Scientist: The starting design is an antibody Fv against the PDZ domain of human Ligand of Numb protein X 2.

The target sequence is TIEIHRSNPYIQLGISIVGGNETPLINIVIQEVYRDGVIARDGRLLAGDQILQVNNYNISNVSHNYARAVLSQPCNTLHLTVLRER

The starting design is VH: EVQLVQSGAEVKKPGASVKVSCKASGYTLSKYDIHWVRQAPGQGLEWIGGISLLYGIIKYRRKFQGRVTMTADTSTSTVYMELSSLRSEDTAVYYCTRETQTLVSYLFAYWGQGTLVTVSS VL: DVQVTQSPSSLSASVGDRVTITCRSSQSINDEYDFADLSWYLHKPGKAPQLLIYGASFRASGVPDRFSGSGSGTDFTLTISSLQPEDFATYYCLQDLNKLWTFGQGTKVEIK

Backbone model:
Amino acid sequence: TIEIHRSNPYIQLGISIVGGNETPLINIVIQEVYRDGVIARDGRLLAGDQILQVNNYNISNVSHNYARAVLSQPCNTLHLTVLRER
Amino acid sequence: EVQLVQSGAEVKKPGASVKVSCKASGYTLSKYDIHWVRQAPGQGLEWIGGISLLYGIIKYRRKFQGRVTMTADTSTSTVYMELSSLRSEDTAVYYCTRETQTLVSYLFAYWGQGTLVTVSS
Amino acid sequence: DVQVTQSPSSLSASVGDRVTITCRSSQSINDEYDFADLSWYLHKPGKAPQLLIYGASFRASGVPDRFSGSGSGTDFTLTISSLQPEDFATYYCLQDLNKLWTFGQGTKVEIK
């Protein structure tokens, strides 16, 4: 679990995602971590990491659009549960 | 420094086929979708179809279904579009572009330089 | 298939003018969470298209703030608040519904 703090809750995380339960990939996986974004400045997350949970929302078996909607919600403190395969 | 570099111009006769290449660099080809877009003289941009290496899916616009084939060679980081049974109205500049997504939408930020295909008798 | 119509098809304007271009879809392109997959591109002869706006209203990196986008559902607008010499080009909206991509027919912005 990773905790990300944003003083402005509307600052975008600076990532893209792929996957969703309607796709062959199934899982929500970080596709790219954009330079100079909140996630890149934190430094712990990488392309290829699966996002399992965002605050109170489980996204381990959800549609792509649901995951985007959850991740784009503004909040000051973001708790992310991620899975990284070696 | 994502780059998409396309093969050179082609001149074809009606009924022939053309295969345009798009060599990708600066990113891993298999992680992103590639789309093909064309513009005929005096006309607007037209989406032809796309190939997703990540999902193993190919989609074509209905009017091209049956005449277009999109393939990829990951060992050379190159995608291809082949259009068969060419007609004079297929004369156009053909672009490859890489689909990128954000948390709010999909978009086409990276484009090849374009390939002119001329179909003439 | 979704039909996408831009208005106007062409226009003539002077440097400094405010320009408004609309894009209308034959059906709503909002997803179930009210996001619209609508983008705007600038295209000049001999060059590849250039992304200006994505998600209906977000400016792409490096795009001047005179470009703005708005709209949802079926009706979308690109606005250039003060036209510059480099803005004379053809503008296209692009929408995605169910992974089928459709361009508008284009709007040519000409000097004078």

How does it sit?

Colleague: Every structure and outcome here is a computed prediction, untested by experiment. Numbering runs sequentially along each chain.

Heavy-chain CDR3 puts L103 against the target's hydrophobic I15, I17 and L71, and pairs R98 with target E32. Heavy-chain Y55 covers a target loop, while light-chain Y33 and F35 rest on the target helix around A69.

Scientist: One variant combines heavy-chain K31M and Q101N with light-chain F58Y. Beforehand, K31 hydrogen-bonds to target Q31, Q101 bonds to target I17, Y34 and H64, and F58 grazes target Q12. Is it an improvement or a regression?

Colleague: A predicted improvement, making it the incumbent, the design we build on. Heavy-chain N101 pairs backbone to backbone with target I17, and light-chain Y58 settles against target Q12. That strand pairing may help, but no substitution can take the credit alone.

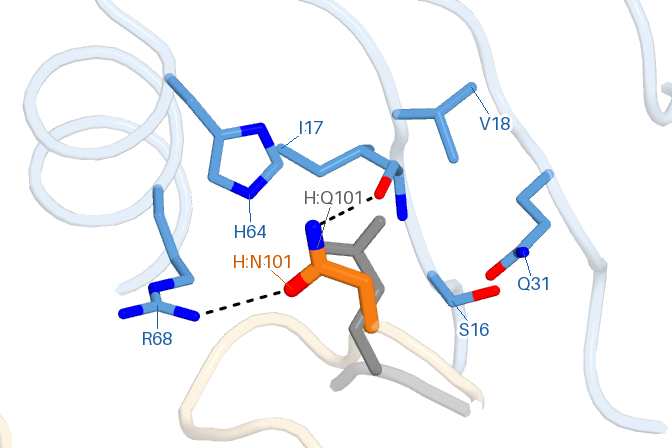
Heavy-chain Q101N, old side chain gray and new orange, with target S16, I17, V18, Q31, H64 and R68 in blue. In every panel, a dashed line is a polar contact in that particular model; a bond that most other predictions lack is treated as absent in the text.

Scientist: Take heavy-chain Y55F and T100N with light-chain N98S. Y55 hydrogen-bonds to target G19's backbone and contacts target T23, P24 and L25; T100 skims the target, and N98 has no lasting contact. Would the complex be more or less stable?

Colleague: Far less stable, as modelled, with no reliable placement. Losing the tyrosine hydroxyl could matter, but the other substitutions cloud that inference.

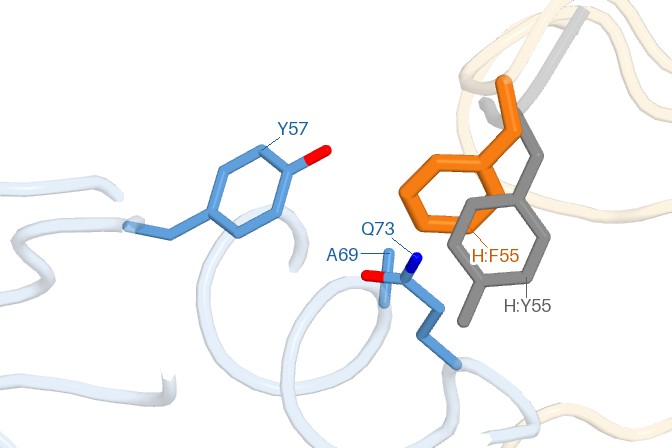
Heavy-chain Y55F, with the old binder overlaid on the new pose, and target Y57, A69 and Q73.

Scientist: Heavy-chain Y32 leans on target Q31 and hydrogen-bonds to target E32. Does Y32K hold on as well?

Colleague: No, its predicted hold is weaker. The lysine forms a salt bridge with target E32, but heavy-chain N101 loses its strand pairing. The charge apparently cannot make up for the ring.

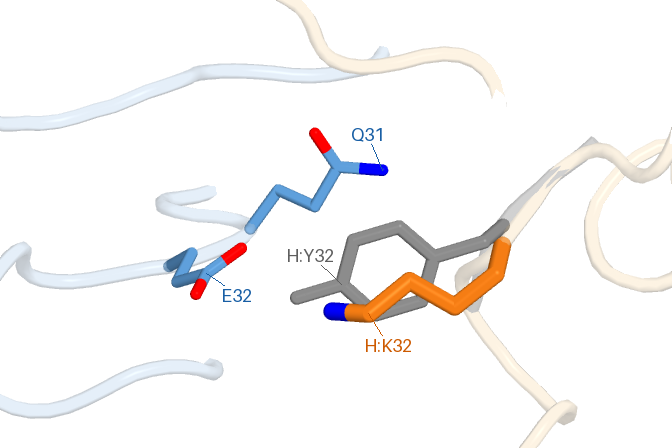
Heavy-chain Y32K with target Q31 and E32.

Scientist: Heavy-chain S105 and Y106 brush target R68, and Y106 also grazes target H64. Does S105W with Y106N improve on the incumbent?

Colleague: It is a large predicted regression, without a dependable pose. Adding bulk at one position and removing it next door may disturb the loop, though those faint contacts explain little.

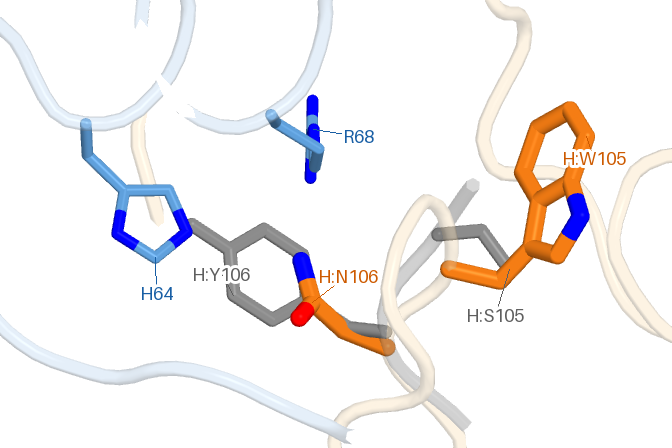
Heavy-chain Y106N and S105W with target H64 and R68.

Scientist: Consider heavy-chain L103I with light-chain E32S. The leucine nestles against target L13, I15, I17 and L71; the glutamate just reaches target N65. More stable or less?

Colleague: Less stable in the prediction. Isoleucine trades target L13 for S72 in its packing, and the serine finds no regular partner. Branching nearer the backbone may suit the pocket less, although either substitution could be responsible.

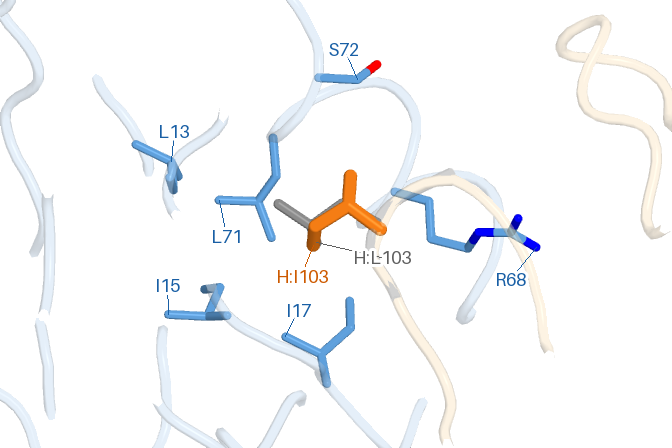
Heavy-chain L103I with target L13, I15, I17, R68, L71 and S72.

Scientist: Heavy-chain N101 has backbone hydrogen bonds with target I17 and Q31. Does N101S keep the same grip?

Colleague: No, its expected grip is far weaker, and its placement is uncertain. Serine offers the same backbone groups, so the asparagine side chain may help shape the loop for pairing.

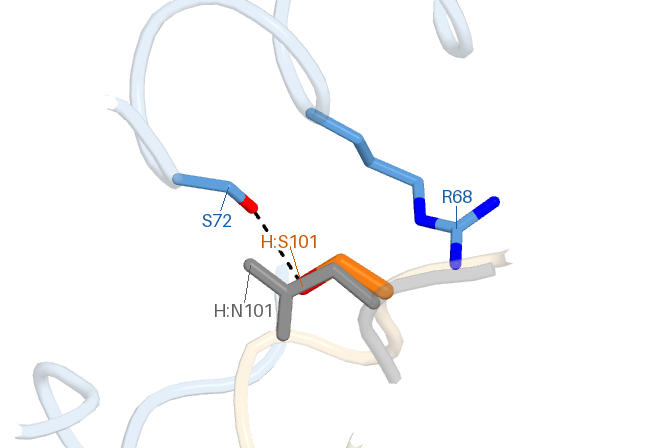
Heavy-chain N101S, with the old binder overlaid on the new pose, and target R68 and S72.

Scientist: Heavy-chain E99Q and S105G replace residues that lightly touch target Q31 and R68, respectively. Improvement or regression?

Colleague: A computed improvement, and the new incumbent. Both contacts stay faint, but heavy-chain L54 now meets target L25, and heavy-chain T100 meets target Y34. Removing a charge or freeing the backbone might let the loop settle better.

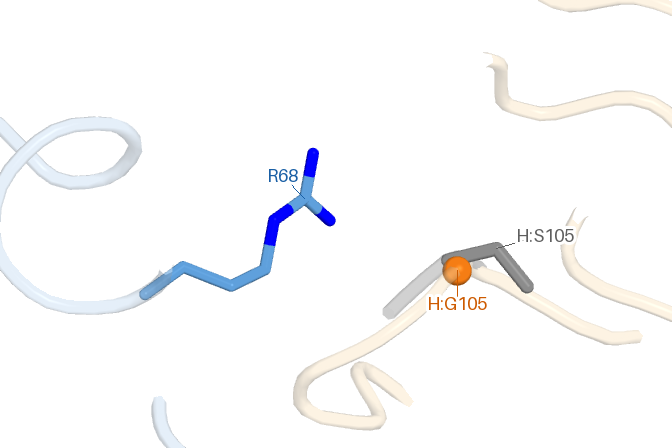
Heavy-chain S105G with target R68.

Scientist: Heavy-chain L103 now contacts target I15, I17, R68, L71 and S72, while light-chain L100 has no consistent target partner. What would L103P with L100P do to the complex's stability?

Colleague: Predicted stability falls sharply. Heavy-chain P103 packs against target L71 alone, and light-chain D31 loses a salt bridge to target R68. An emptier pocket or a proline-constrained loop in either chain could contribute.

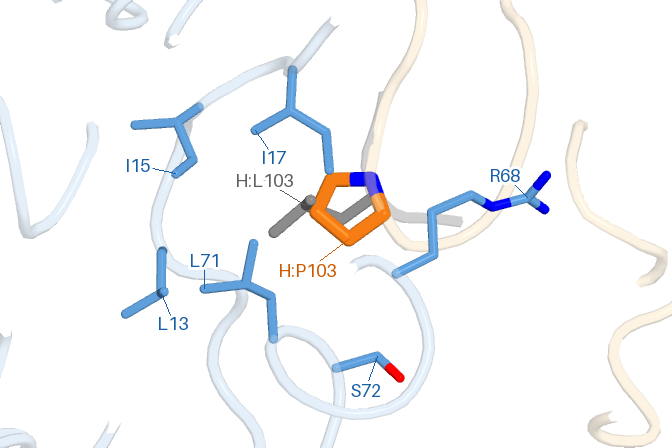
Heavy-chain L103P with target L13, I15, I17, R68, L71 and S72.

Scientist: Try heavy-chain M31T and L103Y with light-chain Y33S. M31 has a backbone hydrogen bond to target Q31, L103 occupies the pocket, and Y33 covers target N65, Y66 and A69. Does this hold as well?

Colleague: No, the modelled hold is much weaker. Heavy-chain T31 keeps the bond and Y103 contacts the pocket widely, but light-chain S33 retains only target N65, and neighbouring light-chain contacts with the helix disappear. Those losses may outweigh any gain in the pocket.

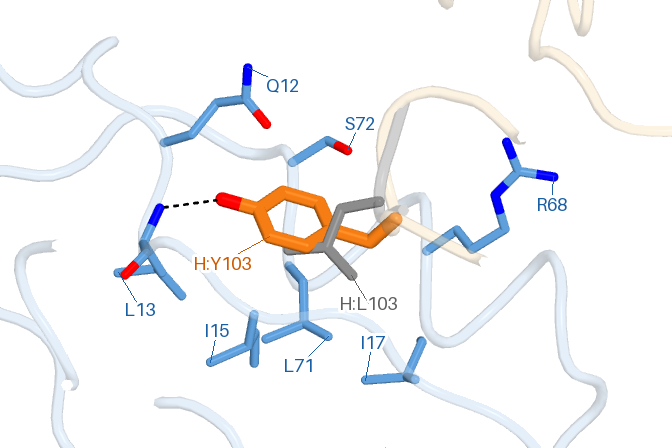
Heavy-chain L103Y with target Q12, L13, I15, I17, R68, L71 and S72.

Scientist: Suppose the pocket substitution, heavy-chain L103P, comes with heavy-chain T100D and light-chain F35L. T100 rests on target Y34, and F35 on target A69. Is that a gain or a regression?

Colleague: Neither; predicted binding is on par, so the incumbent stays. Heavy-chain P103 contacts target L71 and S72, heavy-chain D100 hydrogen-bonds to target Y34 despite sitting near negatively charged target E32, and light-chain L35 meets target R68. New contacts may compensate for lost packing, so the proline's effect seems to depend on its company.

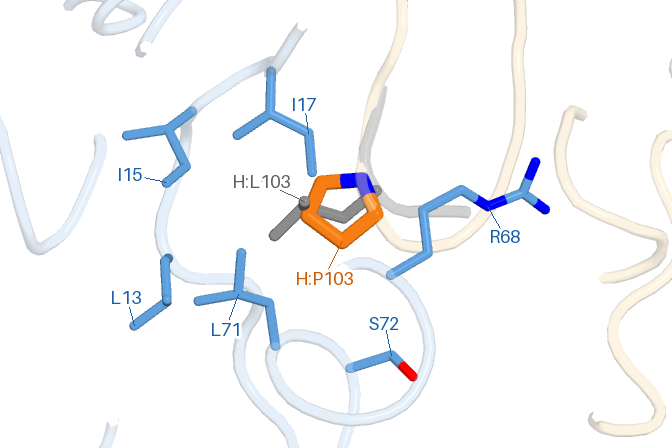
Heavy-chain L103P with target L13, I15, I17, R68, L71 and S72.

Scientist: Heavy-chain Y55M, N101T and L103W replace the residues on the target's G19 loop, I17 strand and hydrophobic pocket. Would the complex be more or less stable?

Colleague: Far less stable, by prediction. No trustworthy pose emerges, so contacts cannot tell us which substitution hurts.

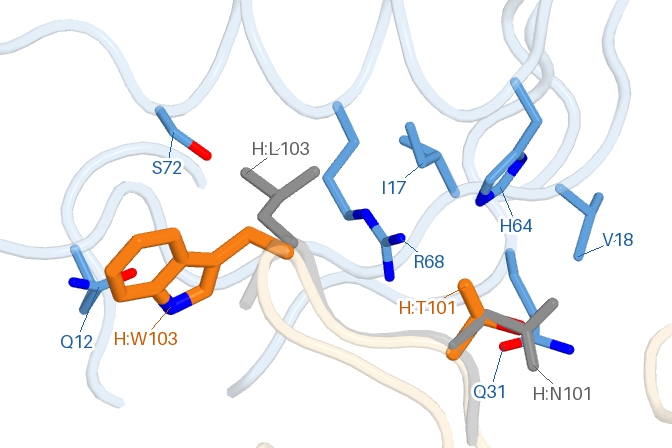
Heavy-chain L103W and N101T with target Q12, I17, V18, Q31, H64, R68 and S72.

Scientist: Heavy-chain L107 has no persistent target contact, and light-chain Y58 now only grazes target Q12. Does L107G with Y58F hold on as well?

Colleague: Yes, about as well in the prediction, and the incumbent stays. Neither position gains contacts. Heavy-chain N101 exchanges its pairing with target I17 for bonds to target Q31 and Y34, suggesting that this pairing is replaceable.

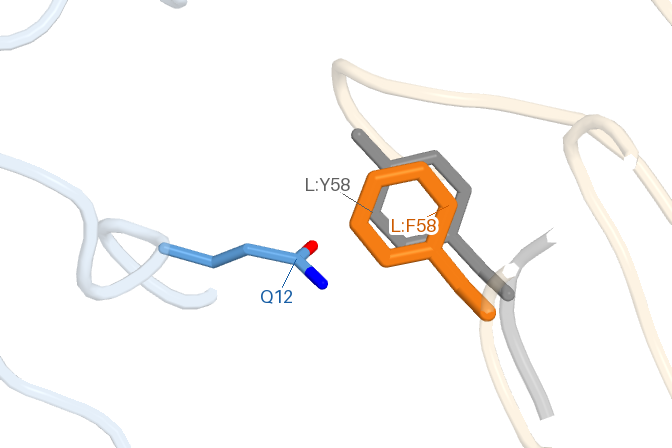
Light-chain Y58F with target Q12.

Scientist: Heavy-chain Y32 still lies against target Q31 and bonds to target E32. Is Y32H an improvement or a regression?

Colleague: A predicted improvement, and it becomes the incumbent. Histidine hydrogen-bonds to target Q31 and packs against both residues. A compact polar ring seems to suit this polar strand better than tyrosine or flexible lysine.

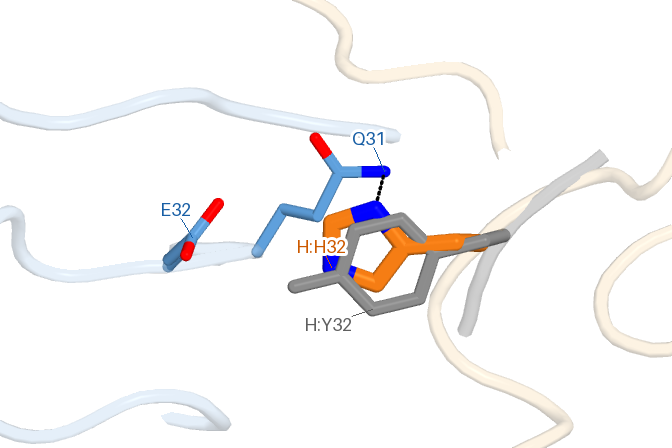
Heavy-chain Y32H with target Q31 and E32.

Scientist: Heavy-chain Y55 spans target G19, T23, P24 and L25. Would Y55L make the complex more or less stable?

Colleague: Less stable, as computed. Leucine keeps only target T23, probably because it lacks the ring's breadth and a hydroxyl to reach target G19.

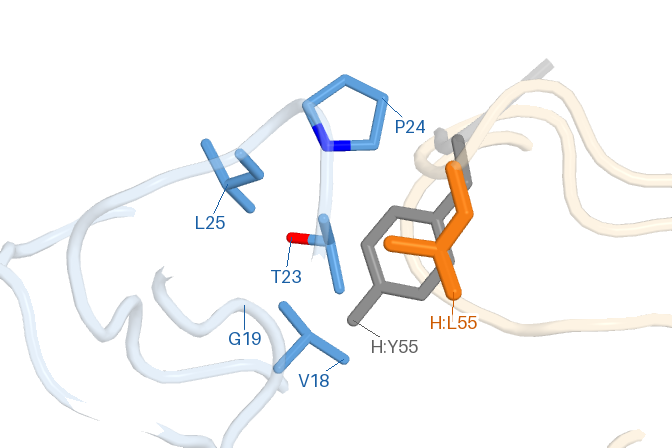
Heavy-chain Y55L with target V18, G19, T23, P24 and L25.

Scientist: Which design comes out best overall?

Colleague: The one carrying heavy-chain K31M, Y32H, E99Q, Q101N and S105G with light-chain F58Y. It is predicted to bind far better than the start, with a confidently modelled interface.

Its sequence is VH: EVQLVQSGAEVKKPGASVKVSCKASGYTLSMHDIHWVRQAPGQGLEWIGGISLLYGIIKYRRKFQGRVTMTADTSTSTVYMELSSLRSEDTAVYYCTRQTNTLVGYLFAYWGQGTLVTVSS VL: DVQVTQSPSSLSASVGDRVTITCRSSQSINDEYDFADLSWYLHKPGKAPQLLIYGASYRASGVPDRFSGSGSGTDFTLTISSLQPEDFATYYCLQDLNKLWTFGQGTKVEIK

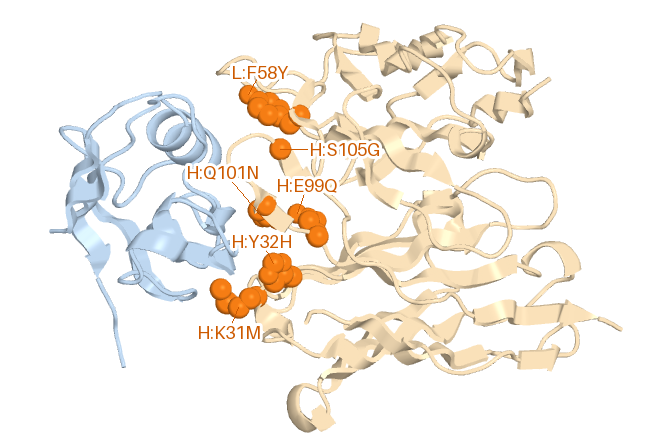
The whole final complex, target pale blue and binder pale orange, with side chains that differ from the start as orange spheres.

Scientist: What does this target want from a binder?

Colleague: On the heavy chain, the predictions favor leucine at 103 in the hydrophobic pocket, asparagine at 101 along the strand, histidine at 32 beside target Q31, and tyrosine at 55 across the loop. Single substitutions support the last three. The best design also keeps heavy-chain R98 paired with target E32, light-chain Y33 on the helix, and acidic light-chain D31 and D37 against target R68.

The predictions disfavor heavy-chain lysine at 32, serine at 101 and leucine at 55. Large aromatics at heavy-chain 103, or shrinking heavy-chain Y106 or light-chain Y33, also look risky, though that evidence comes only from combined substitutions.